The target is a bacterial DUF86 domain-containing protein: MPRNEDAIRLRHMLEAARAARGYVGSKTREDFFKDNQCRDAVVRCIEVIGEAASRLSQECQTEFPQIPWKNIISMRNRLIHAYYDINIDTVWSTVTEDLPPLITELEKIL

The starting binder is a nanobody: EVQLVESGGGLVQTGDSLRLSCAASGSSISIYPTAWFRQAPGKQRELVARVTNNDSTEYADFAKVRFTISRDTAKQTVYLQMSSLRPEDTAVYYCAVSVFRDWYWGQGTQVTVSS

Co-folded model of the target and the binder:
Amino acid sequence: MPRNEDAIRLRHMLEAARAARGYVGSKTREDFFKDNQCRDAVVRCIEVIGEAASRLSQECQTEFPQIPWKNIISMRNRLIHAYYDINIDTVWSTVTEDLPPLITELEKIL
Amino acid sequence: EVQLVESGGGLVQTGDSLRLSCAASGSSISIYPTAWFRQAPGKQRELVARVTNNDSTEYADFAKVRFTISRDTAKQTVYLQMSSLRPEDTAVYYCAVSVFRDWYWGQGTQVTVSS
């Protein structure tokens, strides 16, 4: 079991990842590309995931090396830097291909 | 931190089969999408095949019939089985893995198909 503060941050990551998946729902890629509100909500979730990850203790990150902490944090940083020039395909691929395995790994921890 | 090592390339004749292997270290292939790309002399690198963490696959049109991507999560290895090889398949073949949209590449393995 992670430490209390780390457990809270891991919970925030899981909840944000689940929320992003829920916002996409059964949308096709084409539906997602047309839905600015959904895309903005998903981007915010990915930013929350990265922020929570960046605040985790080093001990927690070392304990769960199967989670790609650096890449998760880097994704958040890219989204912040490229606010008006966000690659929609990158957001789509993140939510459809990267978040499901992250959710699975977080569920094993919590 | 993901490191990839391709193997299995070589010189073969038209019509031969060849299996490429990609061994991953430092991370689990079972978690991340993995792909094979190729680059022929003077051409741009192009997708050959990819497989996701739930075993969904995608193939380029030229590969769909003749090539099969697969993985062995126990060995942390991804394979590209190539059949009915043709001279136009001559290229350096690269294994790649995507971790939260960061791409990691191997050094490549040369495949040369003689007529």

The site is mostly helical, taking in target N71 to R78 and T90 to L102, with Q66 and P68 in an adjoining loop. It combines nonpolar side chains with the acidic pair E97 and D98 and the basic R78. The nanobody meets it with all three CDR loops. Each chain is numbered sequentially, without an antibody numbering scheme.

All structures and changes in binding described here are computed, not measured. Substitutions are always in the binder, and each variant is compared with the parent, the best design up to that point.

## Variant 1: two tyrosines

Y32→N + Y104→R is predicted to be severely damaging. In the parent, Y32 of CDR1 rests against target P68, and Y104 of CDR3 hydrogen-bonds to target N71. The variant cannot be placed reliably on the target. Aromatic rings pair well with proline, so shrinking Y32 may cost useful packing, but the two effects cannot be separated.

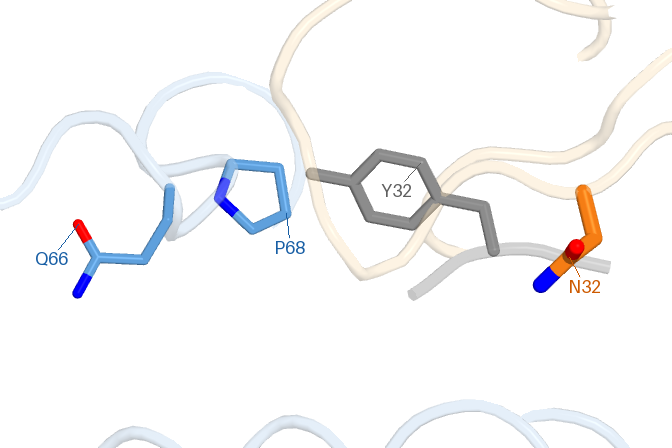
Binder Y32→N near target Q66 and P68, with the old side chain gray, the new one orange and target residues blue. Dashes in these pictures mark polar contacts in a single prediction; a bond that most other predictions lack is treated as absent in the text.

## Variant 2: basic side chains

R50→K + Y104→R is computed to be unfavorable. Lysine preserves the salt bridge from CDR2 to target E97. R104, however, only grazes target N71, to which the tyrosine was hydrogen-bonded, and binder F100 loses contact with target T94. The contacts point more toward position 104 than position 50.

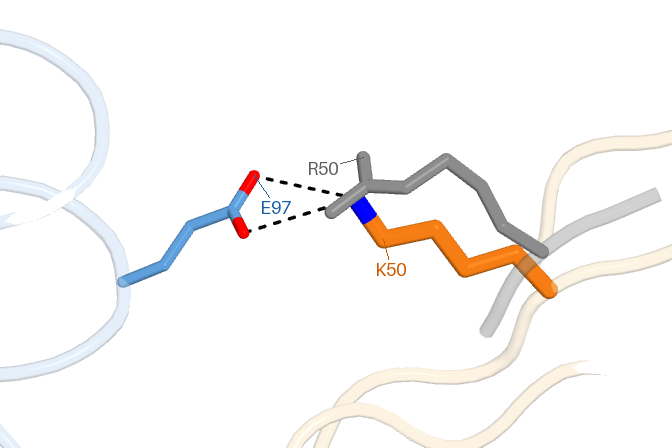
Binder R50→K beside target E97.

## Variant 3: the middle of CDR3

For F100→L + D102→N, the prediction is strongly unfavorable, and no dependable binding mode emerges. The parent's F100 lies among target P68, N71, I72, T94, D98, L99 and L102, with its backbone hydrogen-bonded to target R78. Binder D102 hydrogen-bonds to target N71 and forms a salt bridge with R78. Leucine offers less surface and asparagine lacks the charge; either loss could matter.

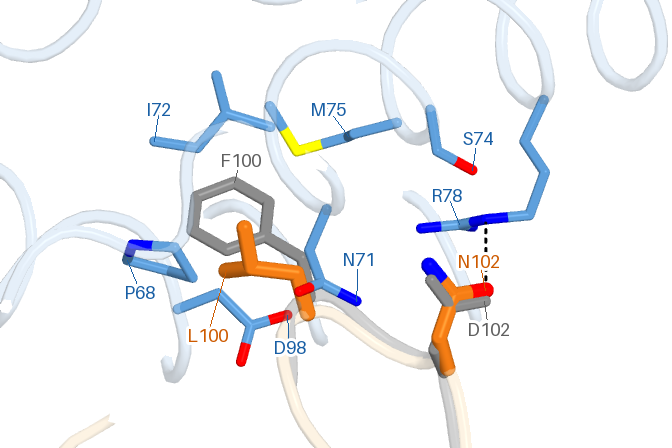
Binder F100→L + D102→N among target residues including N71, I72 and R78.

## Variant 4: two aromatic positions

Y32→F + F100→K is predicted to be highly damaging, leaving the binder's placement uncertain. Position 32 keeps a ring that could still meet target P68. The likelier cause is lysine, which would bring a charge to the nonpolar surface of target I72, L99 and L102.

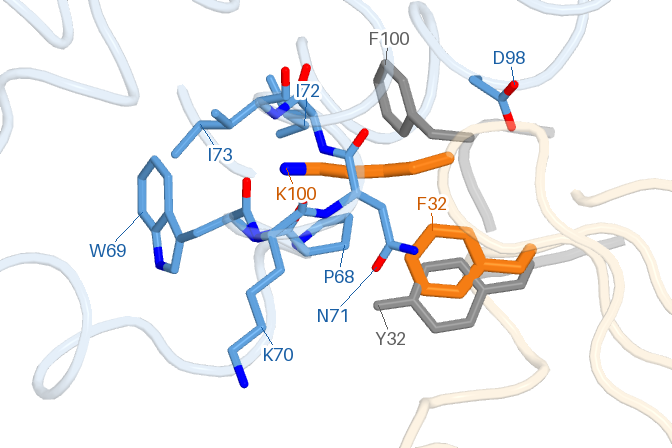
Binder Y32→F + F100→K, laid onto the parent's pose near target P68, N71, I72 and D98.

## Variant 5: either side of target N71

The computed effect of V99→T + D102→Q is unfavorable. T99 keeps valine's contact with target P68 and adds hydrogen bonding to target N71. Q102 hydrogen-bonds to target N71 and S74 but cannot retain the salt bridge to R78. The new bonds, and some extra packing by binder F100 and Y104, apparently do not repay the lost charge pair or nonpolar surface.

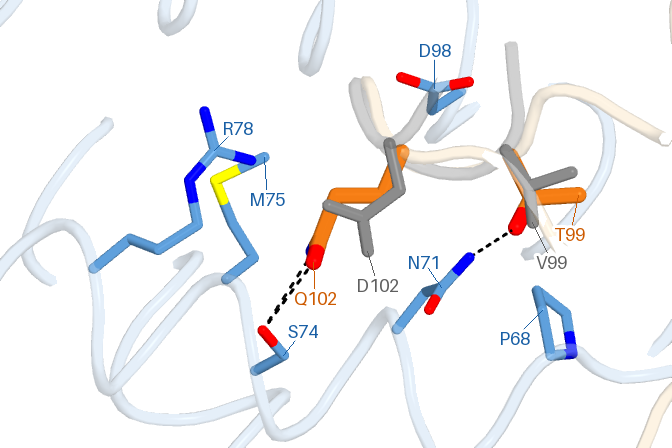
Binder V99→T + D102→Q with target P68, N71, S74 and R78.

## Variant 6: along CDR2

N53→S + S56→R is predicted to be advantageous and becomes the parent. N53 rested against target P101; the shorter serine keeps that contact, lies against target E97 and hydrogen-bonds to its backbone. In CDR1, Y32 gains contact with target D98 and P101, and I31 with target E105, although binder R101 loses its salt bridge to E97. Serine plausibly allows a closer fit. Position 56 makes no persistent contact before or after, but its added charge may contribute.

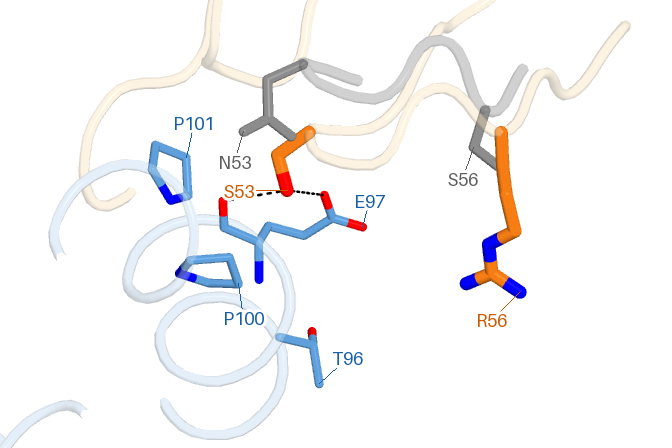
Binder N53→S + S56→R near target T96, E97 and P101.

## Variant 7: adjacent nonpolar residues

V99→S + F100→L is computed to be very unfavorable, and its complex cannot be modelled reliably. The parent's V99 covers target P68 and N71, while F100 now also reaches target M75. Shrinking both probably removes too much nonpolar surface from the center of the interface.

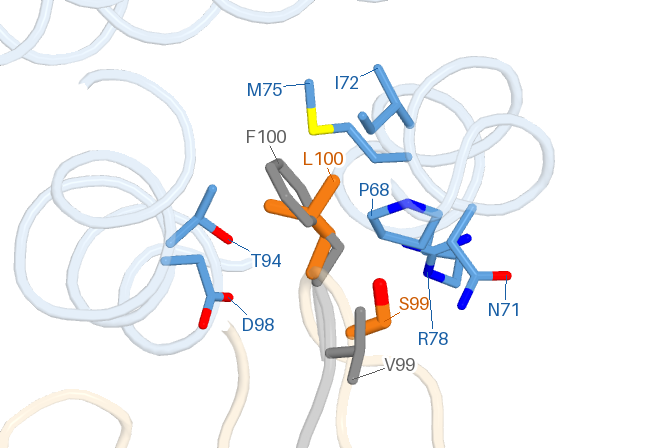
Binder V99→S + F100→L among target residues including P68, N71, I72 and M75.

## Variant 8: longer side chains in CDR1 and CDR2

S30→M + T52→R is computed to be favorable, and both substitutions are carried forward. Threonine simply lay against target E97, whereas arginine adds a salt bridge to that packing. Binder R101 meanwhile loses its salt bridge to target D98. Since position 30 has no lasting contact in either form, the new charge pair is the more plausible source of the gain.

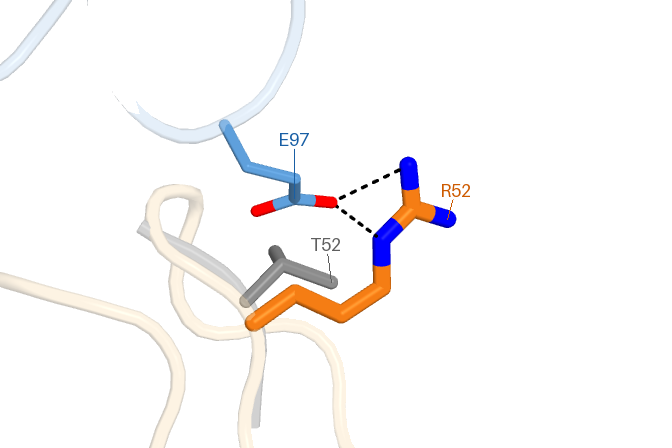
Binder T52→R beside target E97.

## Variant 9: two aspartates

D55→G + D102→E is predicted to be tolerated, with essentially no change, so the parent stays. Position 55 holds no regular contact either way. E102 retains the hydrogen bond to target N71 and the salt bridge to R78, and also reaches target S74. Set beside the earlier asparagine and glutamine variants, this suggests that charge matters more here than length.

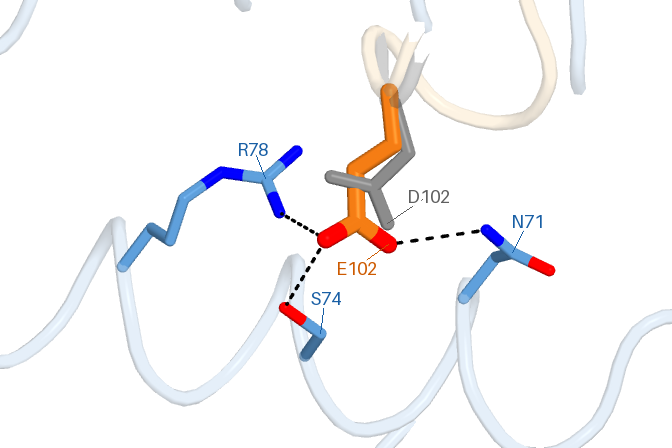
Binder D102→E with target N71, S74 and R78.

## Variant 10: polar to aliphatic

A large loss of binding is predicted for S53→A + R101→I, a strongly damaging pair. A53 keeps its packing and backbone hydrogen bond to target E97 but lacks serine's hydrogen-bonding hydroxyl. Where R101 lay along target M75, T90 and S93, isoleucine meets M75, R78 and T90. Binder F100 loses its backbone bond to target R78, and binder I31 its contact with target E105. The missing hydroxyl, or a branched side chain disturbing CDR3, could be responsible.

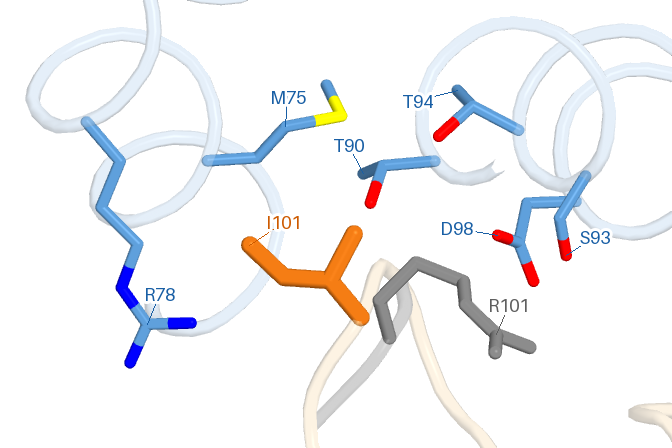
Binder R101→I among target M75, R78, T90, S93, T94 and D98.

## Variant 11: smaller side chains

I31→V + R101→G is predicted to be advantageous, giving a new parent. V31 only brushes target P101, whereas isoleucine met both P101 and E105. Glycine gives up arginine's packing and lightly contacts target R78, T90, T94 and D98, while binder F100 leaves target M75. These diminished contacts do not explain the gain. Glycine may ease the CDR3 turn, or it may help to remove a positive charge that has lost its salt bridges and sits near target R78.

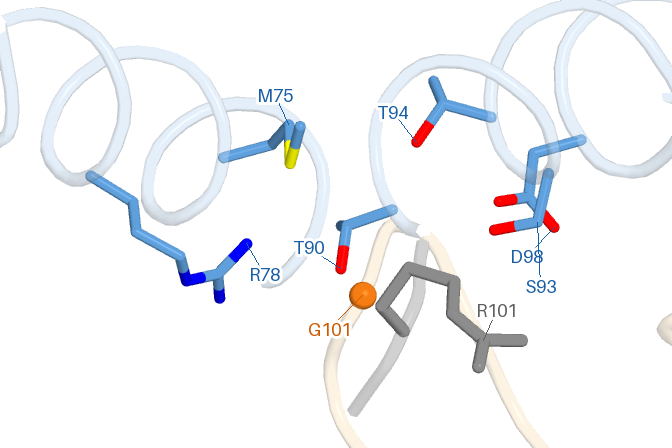
Binder R101→G near target M75, R78, T90, S93, T94 and D98.

## Variant 12: within CDR1

V31→P + T34→M is computed to be neutral and is not retained. Proline sits more fully against target P101 than valine does, and position 34 has no sustained contact in either version. Extra packing at this edge appears to be worth little.

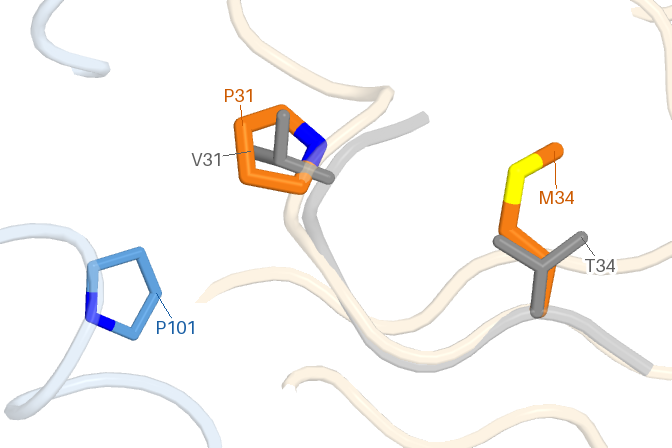
Binder V31→P + T34→M, shown with target P101.

## Variant 13: positions 98 and 100

S98→A + F100→L is predicted to be severely damaging. Binder position 98 only skims target D98, as serine or alanine. L100 keeps the backbone hydrogen bonds to target R78 and D98 and still meets N71, I72 and D98, but loses target P68, T94, L99 and L102. Leucine seems unable to fill the space the ring occupies, consistent with both earlier leucine variants.

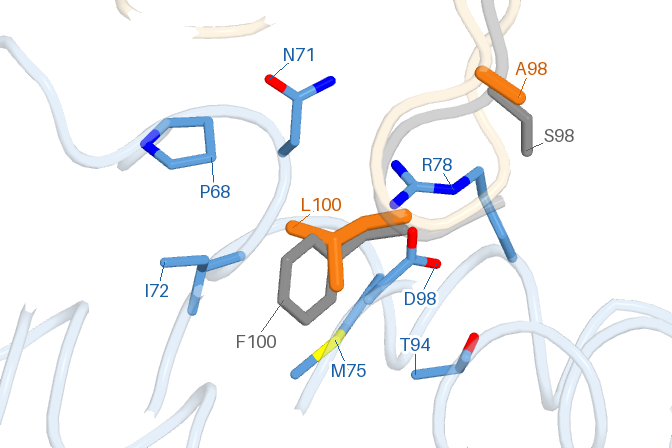
Binder S98→A + F100→L among target residues including P68, I72, T94 and D98.

## Variant 14: two hydroxyl groups

The prediction for R50→S + F100→Y is unfavorable. R50 no longer engages the target steadily in this parent, and neither does serine. Y100 retains much of phenylalanine's packing, adds target M75 and hydrogen-bonds to the backbone of target D98, but loses target L99 and L102. The hydroxyl may hold the ring away from those leucines, although keeping a ring seems less costly than removing it.

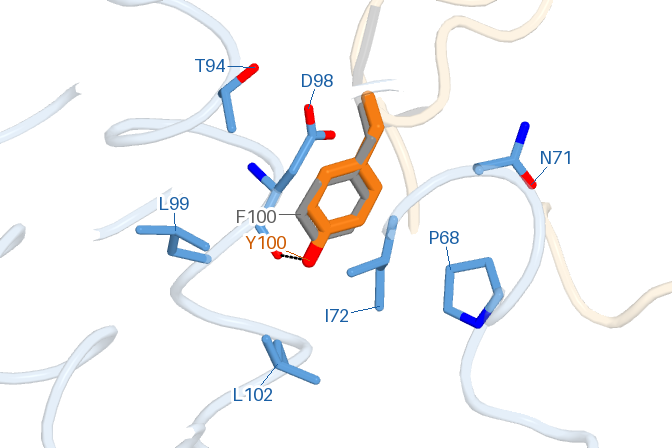
Binder F100→Y among target residues including I72, D98, L99 and L102.

## Variant 15: an acid in CDR3

S98→A + F100→E is computed to be strongly unfavorable, with no trustworthy arrangement of the complex. Binder S98 has little contact to lose. Glutamate, however, would replace the ring with a negative charge beside target D98 and its nonpolar neighbors, where repulsion and the cost of shedding water probably combine.

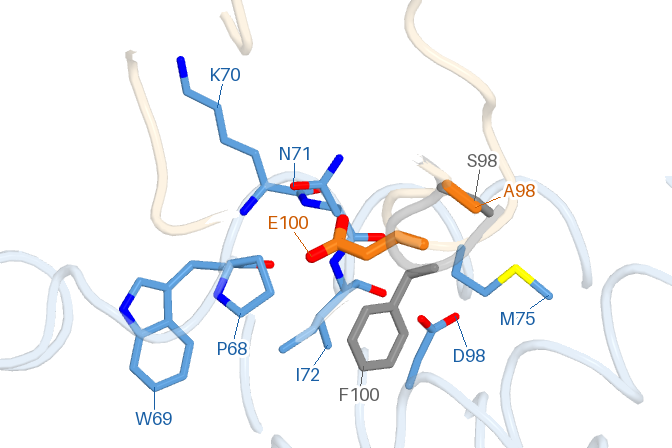
Binder S98→A + F100→E, laid onto the parent's pose near target P68, I72, M75 and D98.

## Variant 16: the flanks of CDR3

V99→N + Y104→H is predicted to be damaging. N99 stays against target P68 and exchanges valine's packing with target N71 for a hydrogen bond. H104 bonds to N71 as tyrosine did, but binder D102 now merely rests against it. The new hydrogen bond seems to displace an existing one at the expense of nonpolar contact.

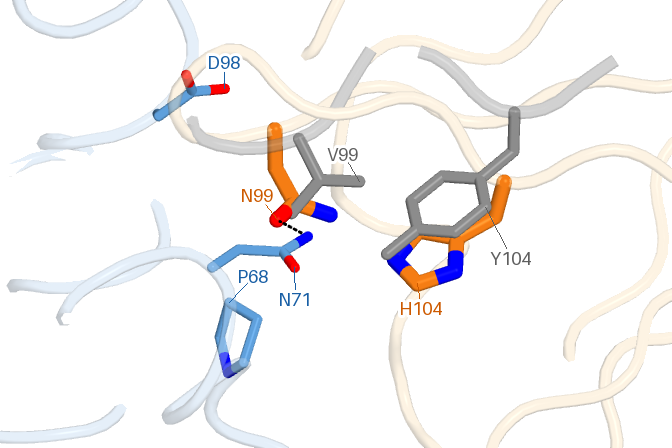
Binder V99→N + Y104→H with target P68, N71 and D98.

## The design and its target

The best design overall is variant 11, which carries S30→M + I31→V + T52→R + N53→S + S56→R + R101→G. Its interface is modelled with confidence, and its predicted binding is far better than that of the starting nanobody.

Its sequence is: EVQLVESGGGLVQTGDSLRLSCAASGSSIMVYPTAWFRQAPGKQRELVARVRSNDRTEYADFAKVRFTISRDTAKQTVYLQMSSLRPEDTAVYYCAVSVFGDWYWGQGTQVTVSS

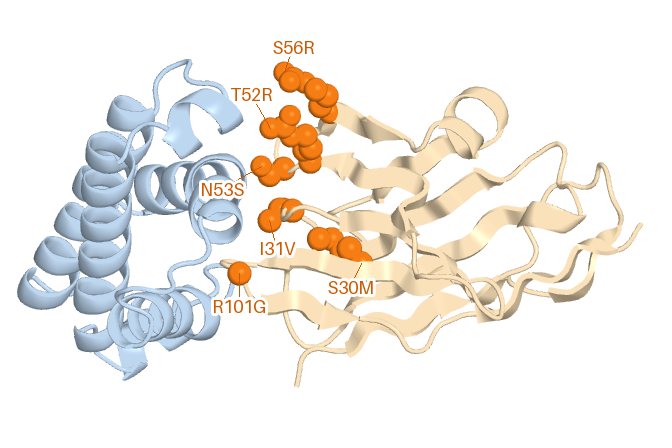
The whole final complex, with the target pale blue, the binder pale orange and side chains that differ from the start as orange spheres.

Every variant combines two substitutions, so individual preferences remain inferences. Above all, the predictions favor phenylalanine at binder position 100, against target P68, I72, T94, L99 and L102, with its backbone bonded to target R78 and D98. Around it they favor nonpolar V99, glycine at 101, an acid at 102 to pair with target R78, and Y104 to bond with target N71.

At target E97, they favor binder R52 for a salt bridge and the small, hydrogen-bonding S53, with P33 resting alongside. Binder Y32 covers target P68, D98 and P101, while positions 31, 34 and 55 appear more permissive.

The predictions argue against leucine, a charge or, less strongly, tyrosine at binder position 100. They also disfavor polar residues at 99, a neutral amide at 102 and replacement of Y104. Around target N71, added hydrogen bonds are not predicted to compensate for lost packing or charge pairing.